Nanobody design against ribosomal protein bS6

The target is small ribosomal subunit protein bS6 from Aquificota: MRYYELVFVLKPTLTEEEISSKVESVQSLITSNGGEIYNFEKWGRKELAYPIQNFNSGYYFIINFKTENYELPSKLEYNLRLDEDVIRFLAFKTKPPKKEEVKEETSAEKVEAAE

The starting nanobody, numbered sequentially along the chain, is: QVKLQESGGGLVQPGESLTLSCAVSVRLNSRIKLGWYRQAPGKQREMVASIVSGIPASYLDSVKGRFTVSRDNTKNTVKLQMNSLKPEDTAIYYCNANILARRGLYDYWGQGTQVTVSS

Co-folded model of the target and the binder:
């Protein structure tokens, strides 16, 4: 089992509907290839630290996923590199979340937390 | 202000090998993706190879099996071993670093090094 983080940035010119569709497409790529998404964050529109030729801002998204398919990150990068709406991305291996590391102690506490 | 410095370019004959090297001015970690891009006259810049900790290296299809990217985190370098060079590999080769920091993703480029494979 390996844990990964994907940061990807979409064109600022996309509509809300196009953004939602693209995000779902990226999530489906992960889940259809043996990935389990355990965290998803929208950072919103942010200025880039310096402009790329056509864009000086973008919509930032974070996906944390885990998988036993160790070719999944490579497949993800291949698809994102070819996607015209993705102006930047970075995927990298991360440490397991601390909650995952203490999984065995969760039986009673989890019932209480009311997730 | 990350600085990238390429070296190792030159003129070679078809079938020969070259090793490109790139010195990176900051300590390499798992949140830094390093890569090599190339741009031939009249063409768009294209990714040749990329490497990030914990993920298998990615390659352009036309160089797969001939080129190998590697990184040395203790020496803050990334290298591109180019074997079986062909005239179509002629281009300016750029080192690239993509870094996740608190303000977002940063993208840094070297000045480029010319690789010429005589026809």
């Amino acid at each position: 089992m390996r844990y990964y983080e994907l940061v990807f940035v979409l064109k600022p010119t996309l509509t809300e509907e196009e953004i939602s569709s693209k995000v779902e497409s990226v999530q489906s790529l992960i889940t259809s290839n043996g990935g389990e998404i355990y965290n998803f964050e929208k950072w919103g529109r942010k200025e880039l630290a310096y402009p790329i030729q056509n864009f000086n801002s973008g919509y930032y998204f974070i996906i944390n996923f885990k998988t036993e398919n160790y070719e999944l990150p490579s497949k993800l990068e291949y698809n994102l590199r070819l996607d015209e709406d993705v102006i930047r991305f970075l995927a990298f291996k991360t440490k397991p979340p601390k909650k995952e590391e203490v999984k065995e102690e969760t039986s009673a506490e989890k019932v209480e937390a009311a997730e | 202000q990350v600085k990238l410095q390429e070296s190792g370019g030159g003129l070679v004959q078809p079938g020969e090998s070259l090793t490109l090297s790139c010195a990176v001015s900051v300590r390499l970690n798992s949140r830094i993706k390093l890569g090599w891009y190339r741009q031939a006259p009249g063409k768009q810049r294209e990714m040749v190879a990329s490497i990030v900790s914990g993920i298998p290296a990615s390659y352009l299809d036309s160089v797969k099996g001939r080129f190998t990217v590697s990184r040395d985190n203790t020496k803050n370098t990334v290298k591109l071993q180019m074997n079986s060079l062909k005239p179509e590999d002629t281009a300016i080769y750029y080192c690239n670093a993509n870094i996740l920091a608190r303000r977002g993703l940063y993208d840094y480029w070297g000045q480029g090094t010319q690789v010429t494979v005589s026809s």

All structures and effects on binding described here come from a predictive model, not from bench measurements.

The first mutant has isoleucine in place of Leu105 in the binder's CDR3. The leucine rests against the target's Val7, Arg88, Phe89 and Leu90, and its backbone hydrogen-bonds to Tyr60 and Arg88. The mutant is a poorer predicted binder than the starting design, which remains the baseline. The model cannot place it with confidence. Isoleucine is just as hydrophobic as leucine but branches nearer the backbone, so shape probably matters here.

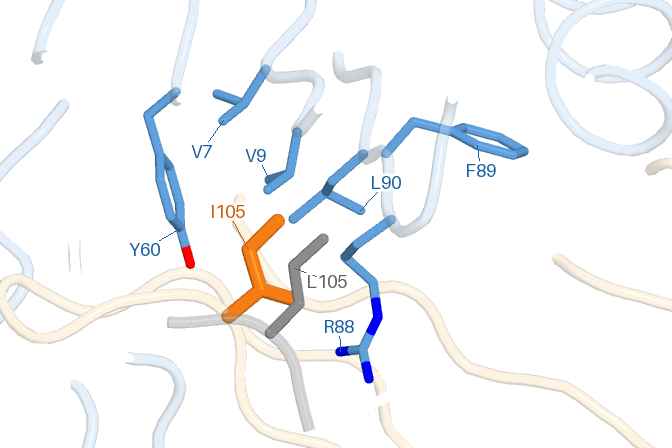
Isoleucine in place of Leu105 near the target's Val7, Tyr60, Arg88 and Leu90, with the old side chain gray, the new one orange and target residues blue. Each close-up shows one of several predicted models, with close polar atoms joined by dashes; the text follows the consensus of the predictions, so the two can differ.

Next comes serine in place of Tyr106, a CDR3 residue that lies against Ala49 and Tyr50 in a target loop. This mutant ranks lower and has no reliable pose. Serine presumably cannot replace the broad surface that the aromatic ring offers the loop.

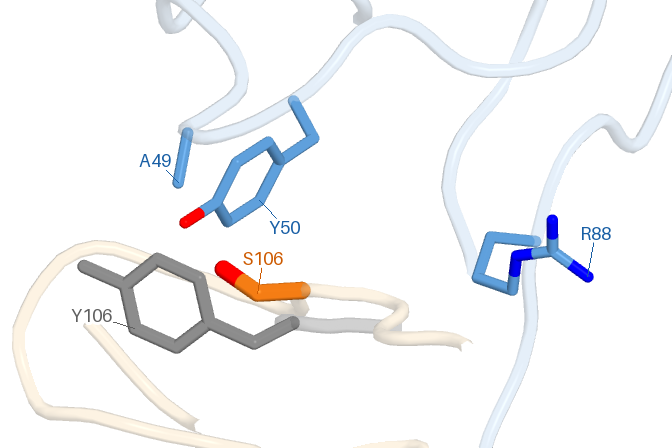
Serine in place of Tyr106, with the target's Ala49, Tyr50 and Arg88.

One mutant combines isoleucine in place of Gly54 with valine in place of Leu105. Gly54, in CDR2, only grazes the target's Arg2, Tyr4 and Lys93, while Leu105 sits on the strands around Val7 and Leu90. The pair is predicted to bind more weakly, and its position on the target is uncertain. Valine shares isoleucine's early branch and is shorter, while added bulk at 54 could strain CDR2. Either could be responsible.

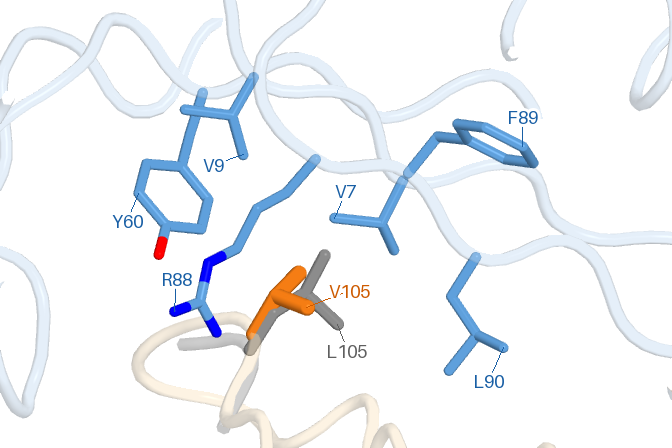
Valine in place of Leu105, overlaid on the baseline pose near the target's Val7, Tyr60 and Leu90.

Histidine in place of Leu105 offers a ring to the same patch of target Val7, Phe89 and Leu90. By the model, this mutant is less likely to bind, and no trustworthy complex emerges. A flat, polar side chain is probably a poor match for that largely nonpolar surface.

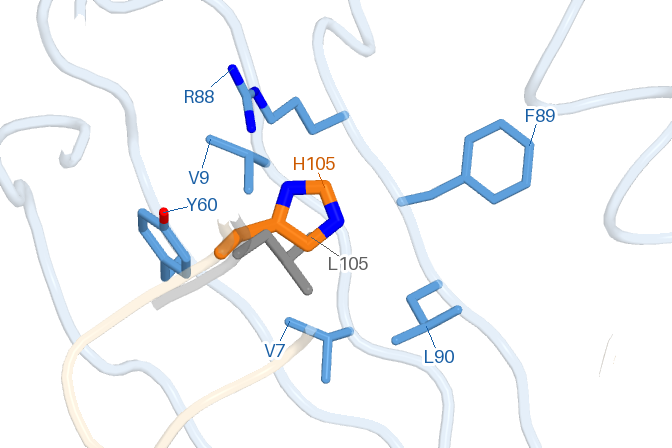
Histidine in place of Leu105, overlaid on the baseline pose among the target's Val7, Tyr60, Phe89 and Leu90.

In CDR1, valine in place of Lys33 removes a side chain that leans on the target's Leu90 and holds a positive charge near the target's positive Arg81. The result is inferior by the score, with no well-defined binding mode. Any relief of repulsion seems to be outweighed by losing the lysine's reach or its amino group.

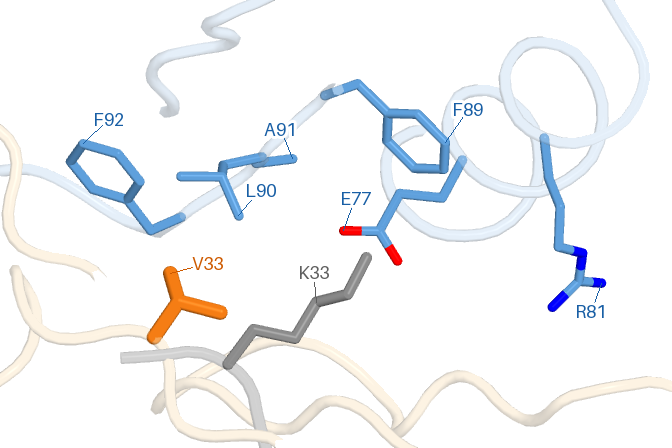
Valine in place of Lys33, with the target's Glu77, Arg81, Phe89 and Leu90.

Also in CDR1, methionine in place of Arg31 changes a residue that lies against the target's Phe92. The mutant ranks below the baseline and is not docked convincingly. Methionine is long and flexible too, so the missing guanidinium group, which can interact favorably with aromatic rings, may be the cause.

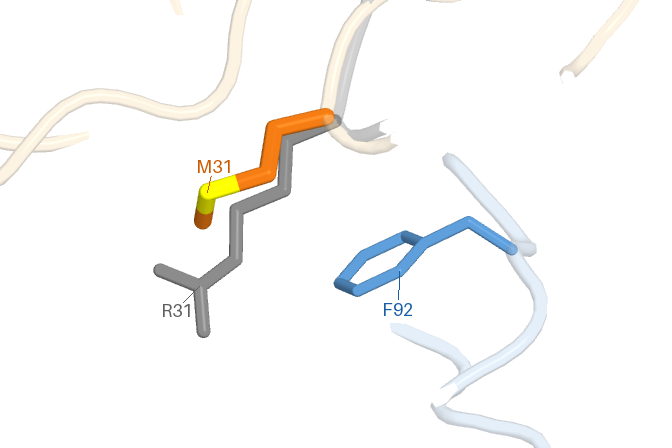
Methionine in place of Arg31, overlaid on the baseline pose beside the target's Phe92.

Valine in place of Leu100 shortens a CDR3 side chain that contacts the target's Val7 and Phe92. Predicted binding is weaker, and the model settles on no dependable pose. Valine may lack the shape to span these hydrophobic residues, which sit on separate strands.

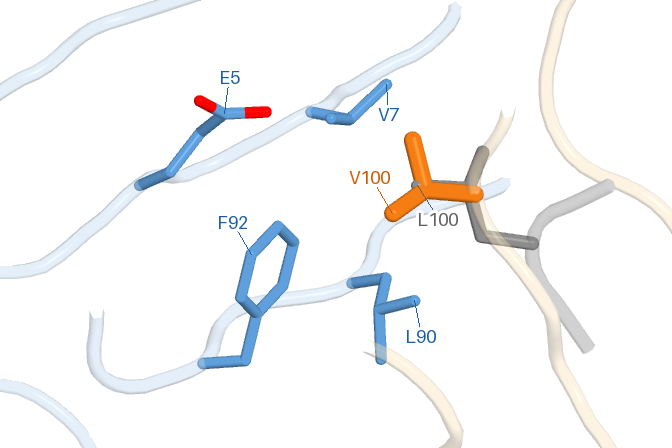
Valine in place of Leu100, with the target's Glu5, Val7, Leu90 and Phe92.

Alanine in place of Leu105 leaves just a methyl group where the leucine meets target Val7, Arg88, Phe89 and Leu90. This is a poorer predicted binder, again without a secure placement. Together with isoleucine, valine and histidine, it suggests that the site needs leucine's particular mix of length, shape and hydrophobicity.

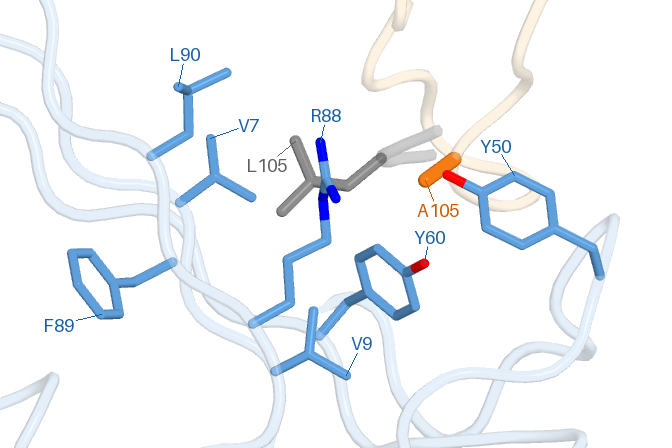
Alanine in place of Leu105, with the target's Val7, Tyr60, Arg88 and Leu90.

Another mutant pairs leucine in place of Ile55 with glutamate in place of Asp107. Ile55, in CDR2, rests on the target's Tyr4 and Phe92. Asp107, in CDR3, lies against target Arg88 and hydrogen-bonds through its backbone to Tyr50. The combination scores as inferior, and its pose is unresolved. Both substitutions keep the chemistry but alter the geometry, which hints at a close fit at one site or both.

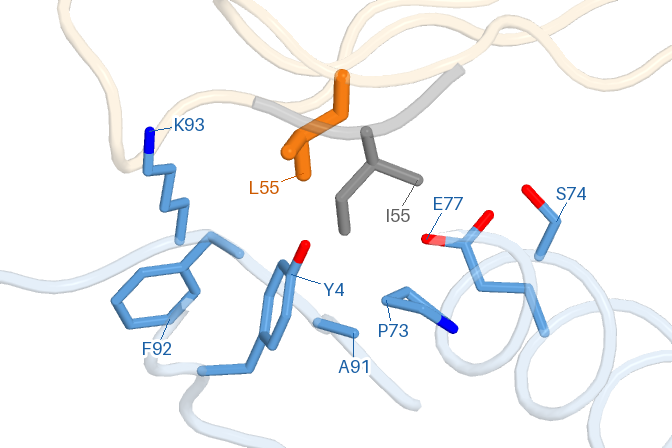
Leucine in place of Ile55, overlaid on the baseline pose near the target's Tyr4, Pro73, Glu77 and Phe92.

Lysine in place of Pro56 is tested with isoleucine in place of Tyr108. The CDR2 proline has no consistent contact with the target, and the CDR3 tyrosine only brushes target Tyr50. The model finds this mutant less likely to bind and gives it no firm position. Such sparse contacts do not explain the result, though either residue might help shape its own loop.

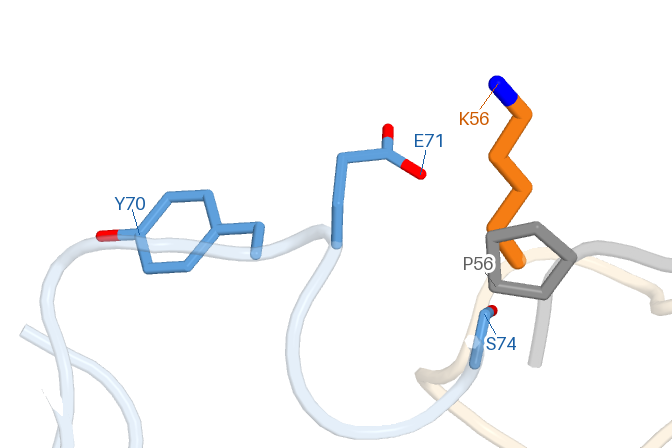
Lysine in place of Pro56, with the target's Tyr70, Glu71 and Ser74.

Isoleucine in place of Leu100 keeps the size of the side chain facing target Val7 and Phe92. It ranks lower, with no credible complex. Since valine also falls short here, the likely problem is the branch next to the backbone that both replacements share.

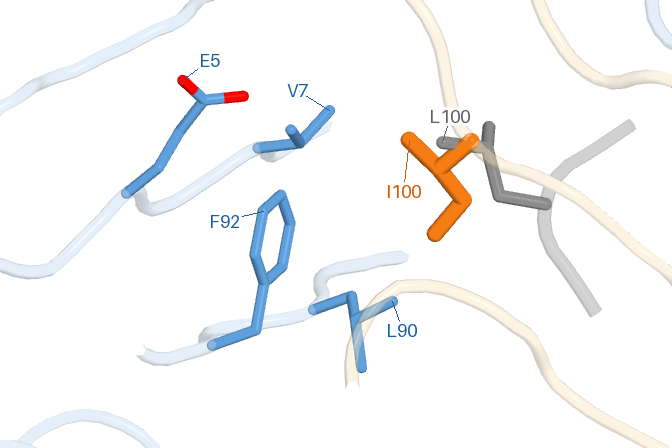
Isoleucine in place of Leu100, with the target's Glu5, Val7, Leu90 and Phe92.

The next mutant carries isoleucine in place of Lys33 and alanine in place of Val52. The lysine lies on target Leu90 near Arg81, and the CDR2 valine lightly touches target Ala91 and Phe92. It is predicted to bind more weakly, and its placement is doubtful. The earlier valine at 33 makes loss of the lysine a plausible cause, but the alanine's effect cannot be separated out.

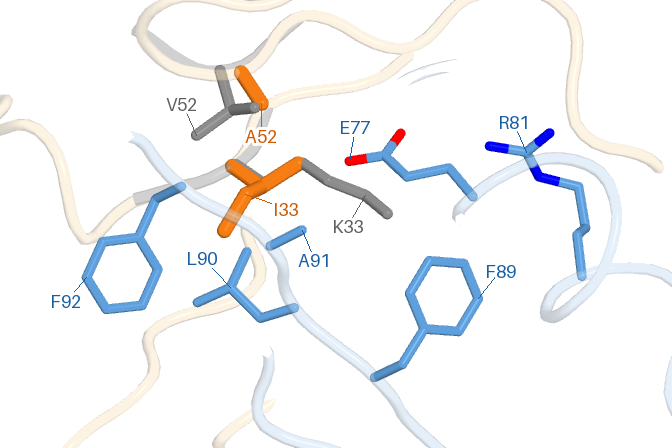
Isoleucine in place of Lys33 and alanine in place of Val52, overlaid on the baseline pose near the target's Arg81, Leu90, Ala91 and Phe92.

Serine in place of Val52, on its own, puts a hydroxyl group at that light contact with target Ala91 and Phe92. This mutant is a better predicted binder and becomes the baseline. Ser52 sits loosely by the target's Glu77, Leu90 and Ala91. The binder's Lys33 gains a hydrogen bond to the backbone of target Phe89, while its Asp107 loses the backbone bond to Tyr50. A small polar residue may let the binder settle better along this strand, and the new bond suggests a use for lysine that valine and isoleucine cannot serve.

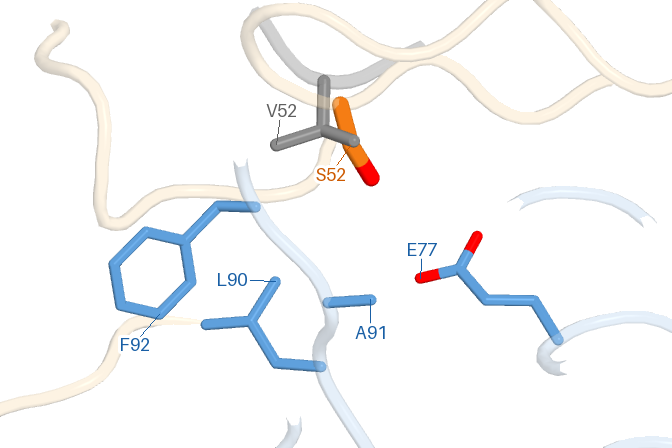
Serine in place of Val52, with the target's Glu77, Leu90, Ala91 and Phe92.

On this background comes leucine in place of Asn98. The CDR3 asparagine hydrogen-bonds to the backbone of target Phe89 in the starting design, but now only skims Phe89 and Leu90. The mutant ranks far higher, and the substitution is carried forward. Leu98 itself makes only light contact with the target's Arg88, Phe89 and Leu90. Elsewhere, the binder's Asp107 forms a salt bridge with Arg88 and its Leu105 regains close contact with Val7, while its Lys33 is no longer near Arg81 or resting on Leu90. The large gain is probably indirect: replacing an amide that has lost its partner with a nonpolar group may seat the whole loop better.

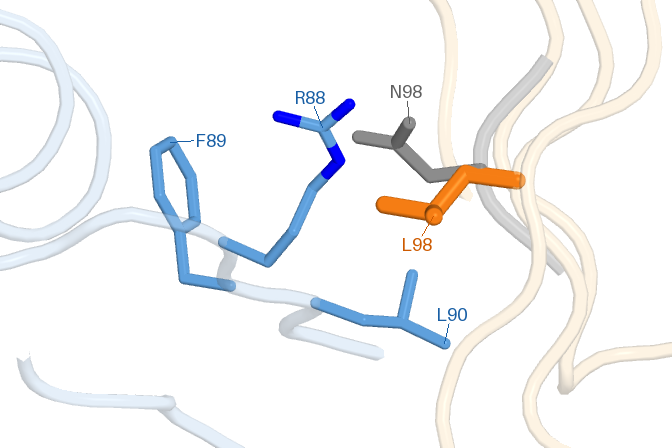
Leucine in place of Asn98, with the target's Arg88, Phe89 and Leu90.

Glycine in place of Arg102 then accompanies glutamine in place of Gly104, both in CDR3. Arg102 lies against Glu112 near the target's C-terminus, and Gly104 is in faint contact with target Tyr60. The pair is predicted to bind more tightly, and both enter the baseline. The pose shifts. Gln104 hydrogen-bonds to target Tyr60 and the backbone of Glu47, and Gly102 just reaches Trp43. The binder's Arg103 now forms a salt bridge with target Glu41 and lies on Trp43, and its Leu98 presses against Arg88. Glutamine supplies polar groups that glycine lacks, while glycine at 102 may let the loop turn toward these partners. Neither can be credited alone.

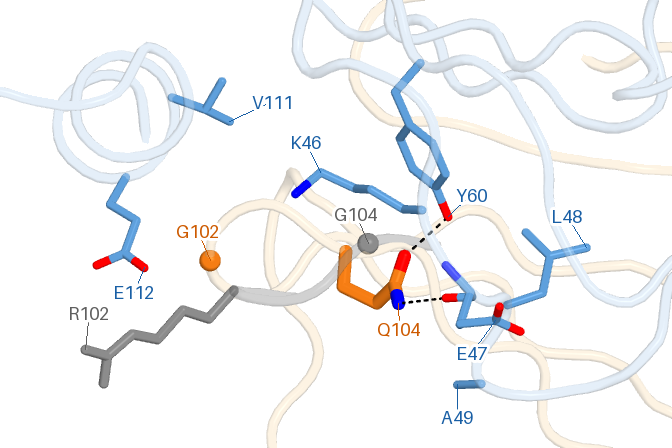
Glutamine in place of Gly104 and glycine in place of Arg102, with the target's Lys46, Glu47, Tyr60 and Glu112.

Glycine in place of Ile55 removes a CDR2 side chain that now nestles among the target's Tyr4, Pro73, Glu77 and Ala91. By the model, this mutant is far less likely to bind, so the baseline stands. Gly55 keeps no steady contact. The binder also loses the backbone hydrogen bond from Ser53 to target Lys93, and the packing of Leu100 on Trp43 and Leu105 on Tyr60. Target Glu77 gains a salt bridge from the binder's Lys33 and a hydrogen bond from its Ser50, and Leu105 meets Arg88, but these do not compensate. Ile55 appears to be a hydrophobic anchor that positions more than its own loop.

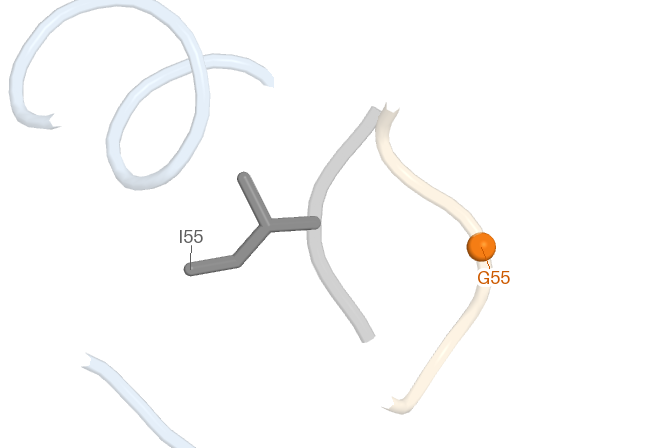
Glycine in place of Ile55, with the baseline binder overlaid on the new pose and no target residue close enough to draw.

The best design overall carries Ser52, Leu98, Gly102 and Gln104. It ranks far above the start and has a confidently predicted interface. Its sequence is: QVKLQESGGGLVQPGESLTLSCAVSVRLNSRIKLGWYRQAPGKQREMVASISSGIPASYLDSVKGRFTVSRDNTKNTVKLQMNSLKPEDTAIYYCNALILAGRQLYDYWGQGTQVTVSS

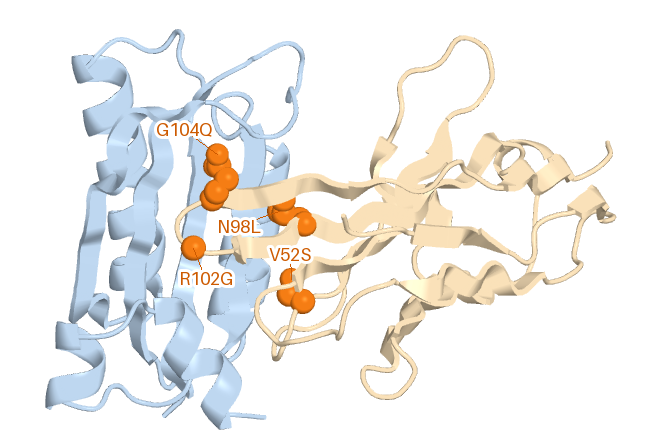
The whole final complex, with the target pale blue, the binder pale orange and the side chains that differ from the start as orange spheres.

The predictions favor a binder that covers the target's strands with precisely shaped hydrophobic side chains. Leu100 lies on target Val7, Trp43 and Phe92, Leu105 on Val7, Tyr60 and Leu90, and Leu98 on Arg88. Ile55 fills the site between target Tyr4, Ala91 and the helix bearing Pro73 and Glu77. Large side chains are preferred at the binder's Arg31, against Phe92, and Tyr106, against Ala49.

Around this core, the model favors polar partners. The binder's Lys33, Ser52 and Ser53 hydrogen-bond to the target backbone at Phe89, Ala91 and Lys93 respectively. Its Gln104 reaches target Glu47 and Tyr60, and its Arg103 and Asp107 pair with the opposite charges of Glu41 and Arg88. Target Arg81 meets the binder's Met47 and Ser58. The predictions argue against isoleucine or valine at binder positions 33, 100 and 105, histidine or alanine at 105, methionine at 31, serine at 106 and, especially, removing the side chain at 55.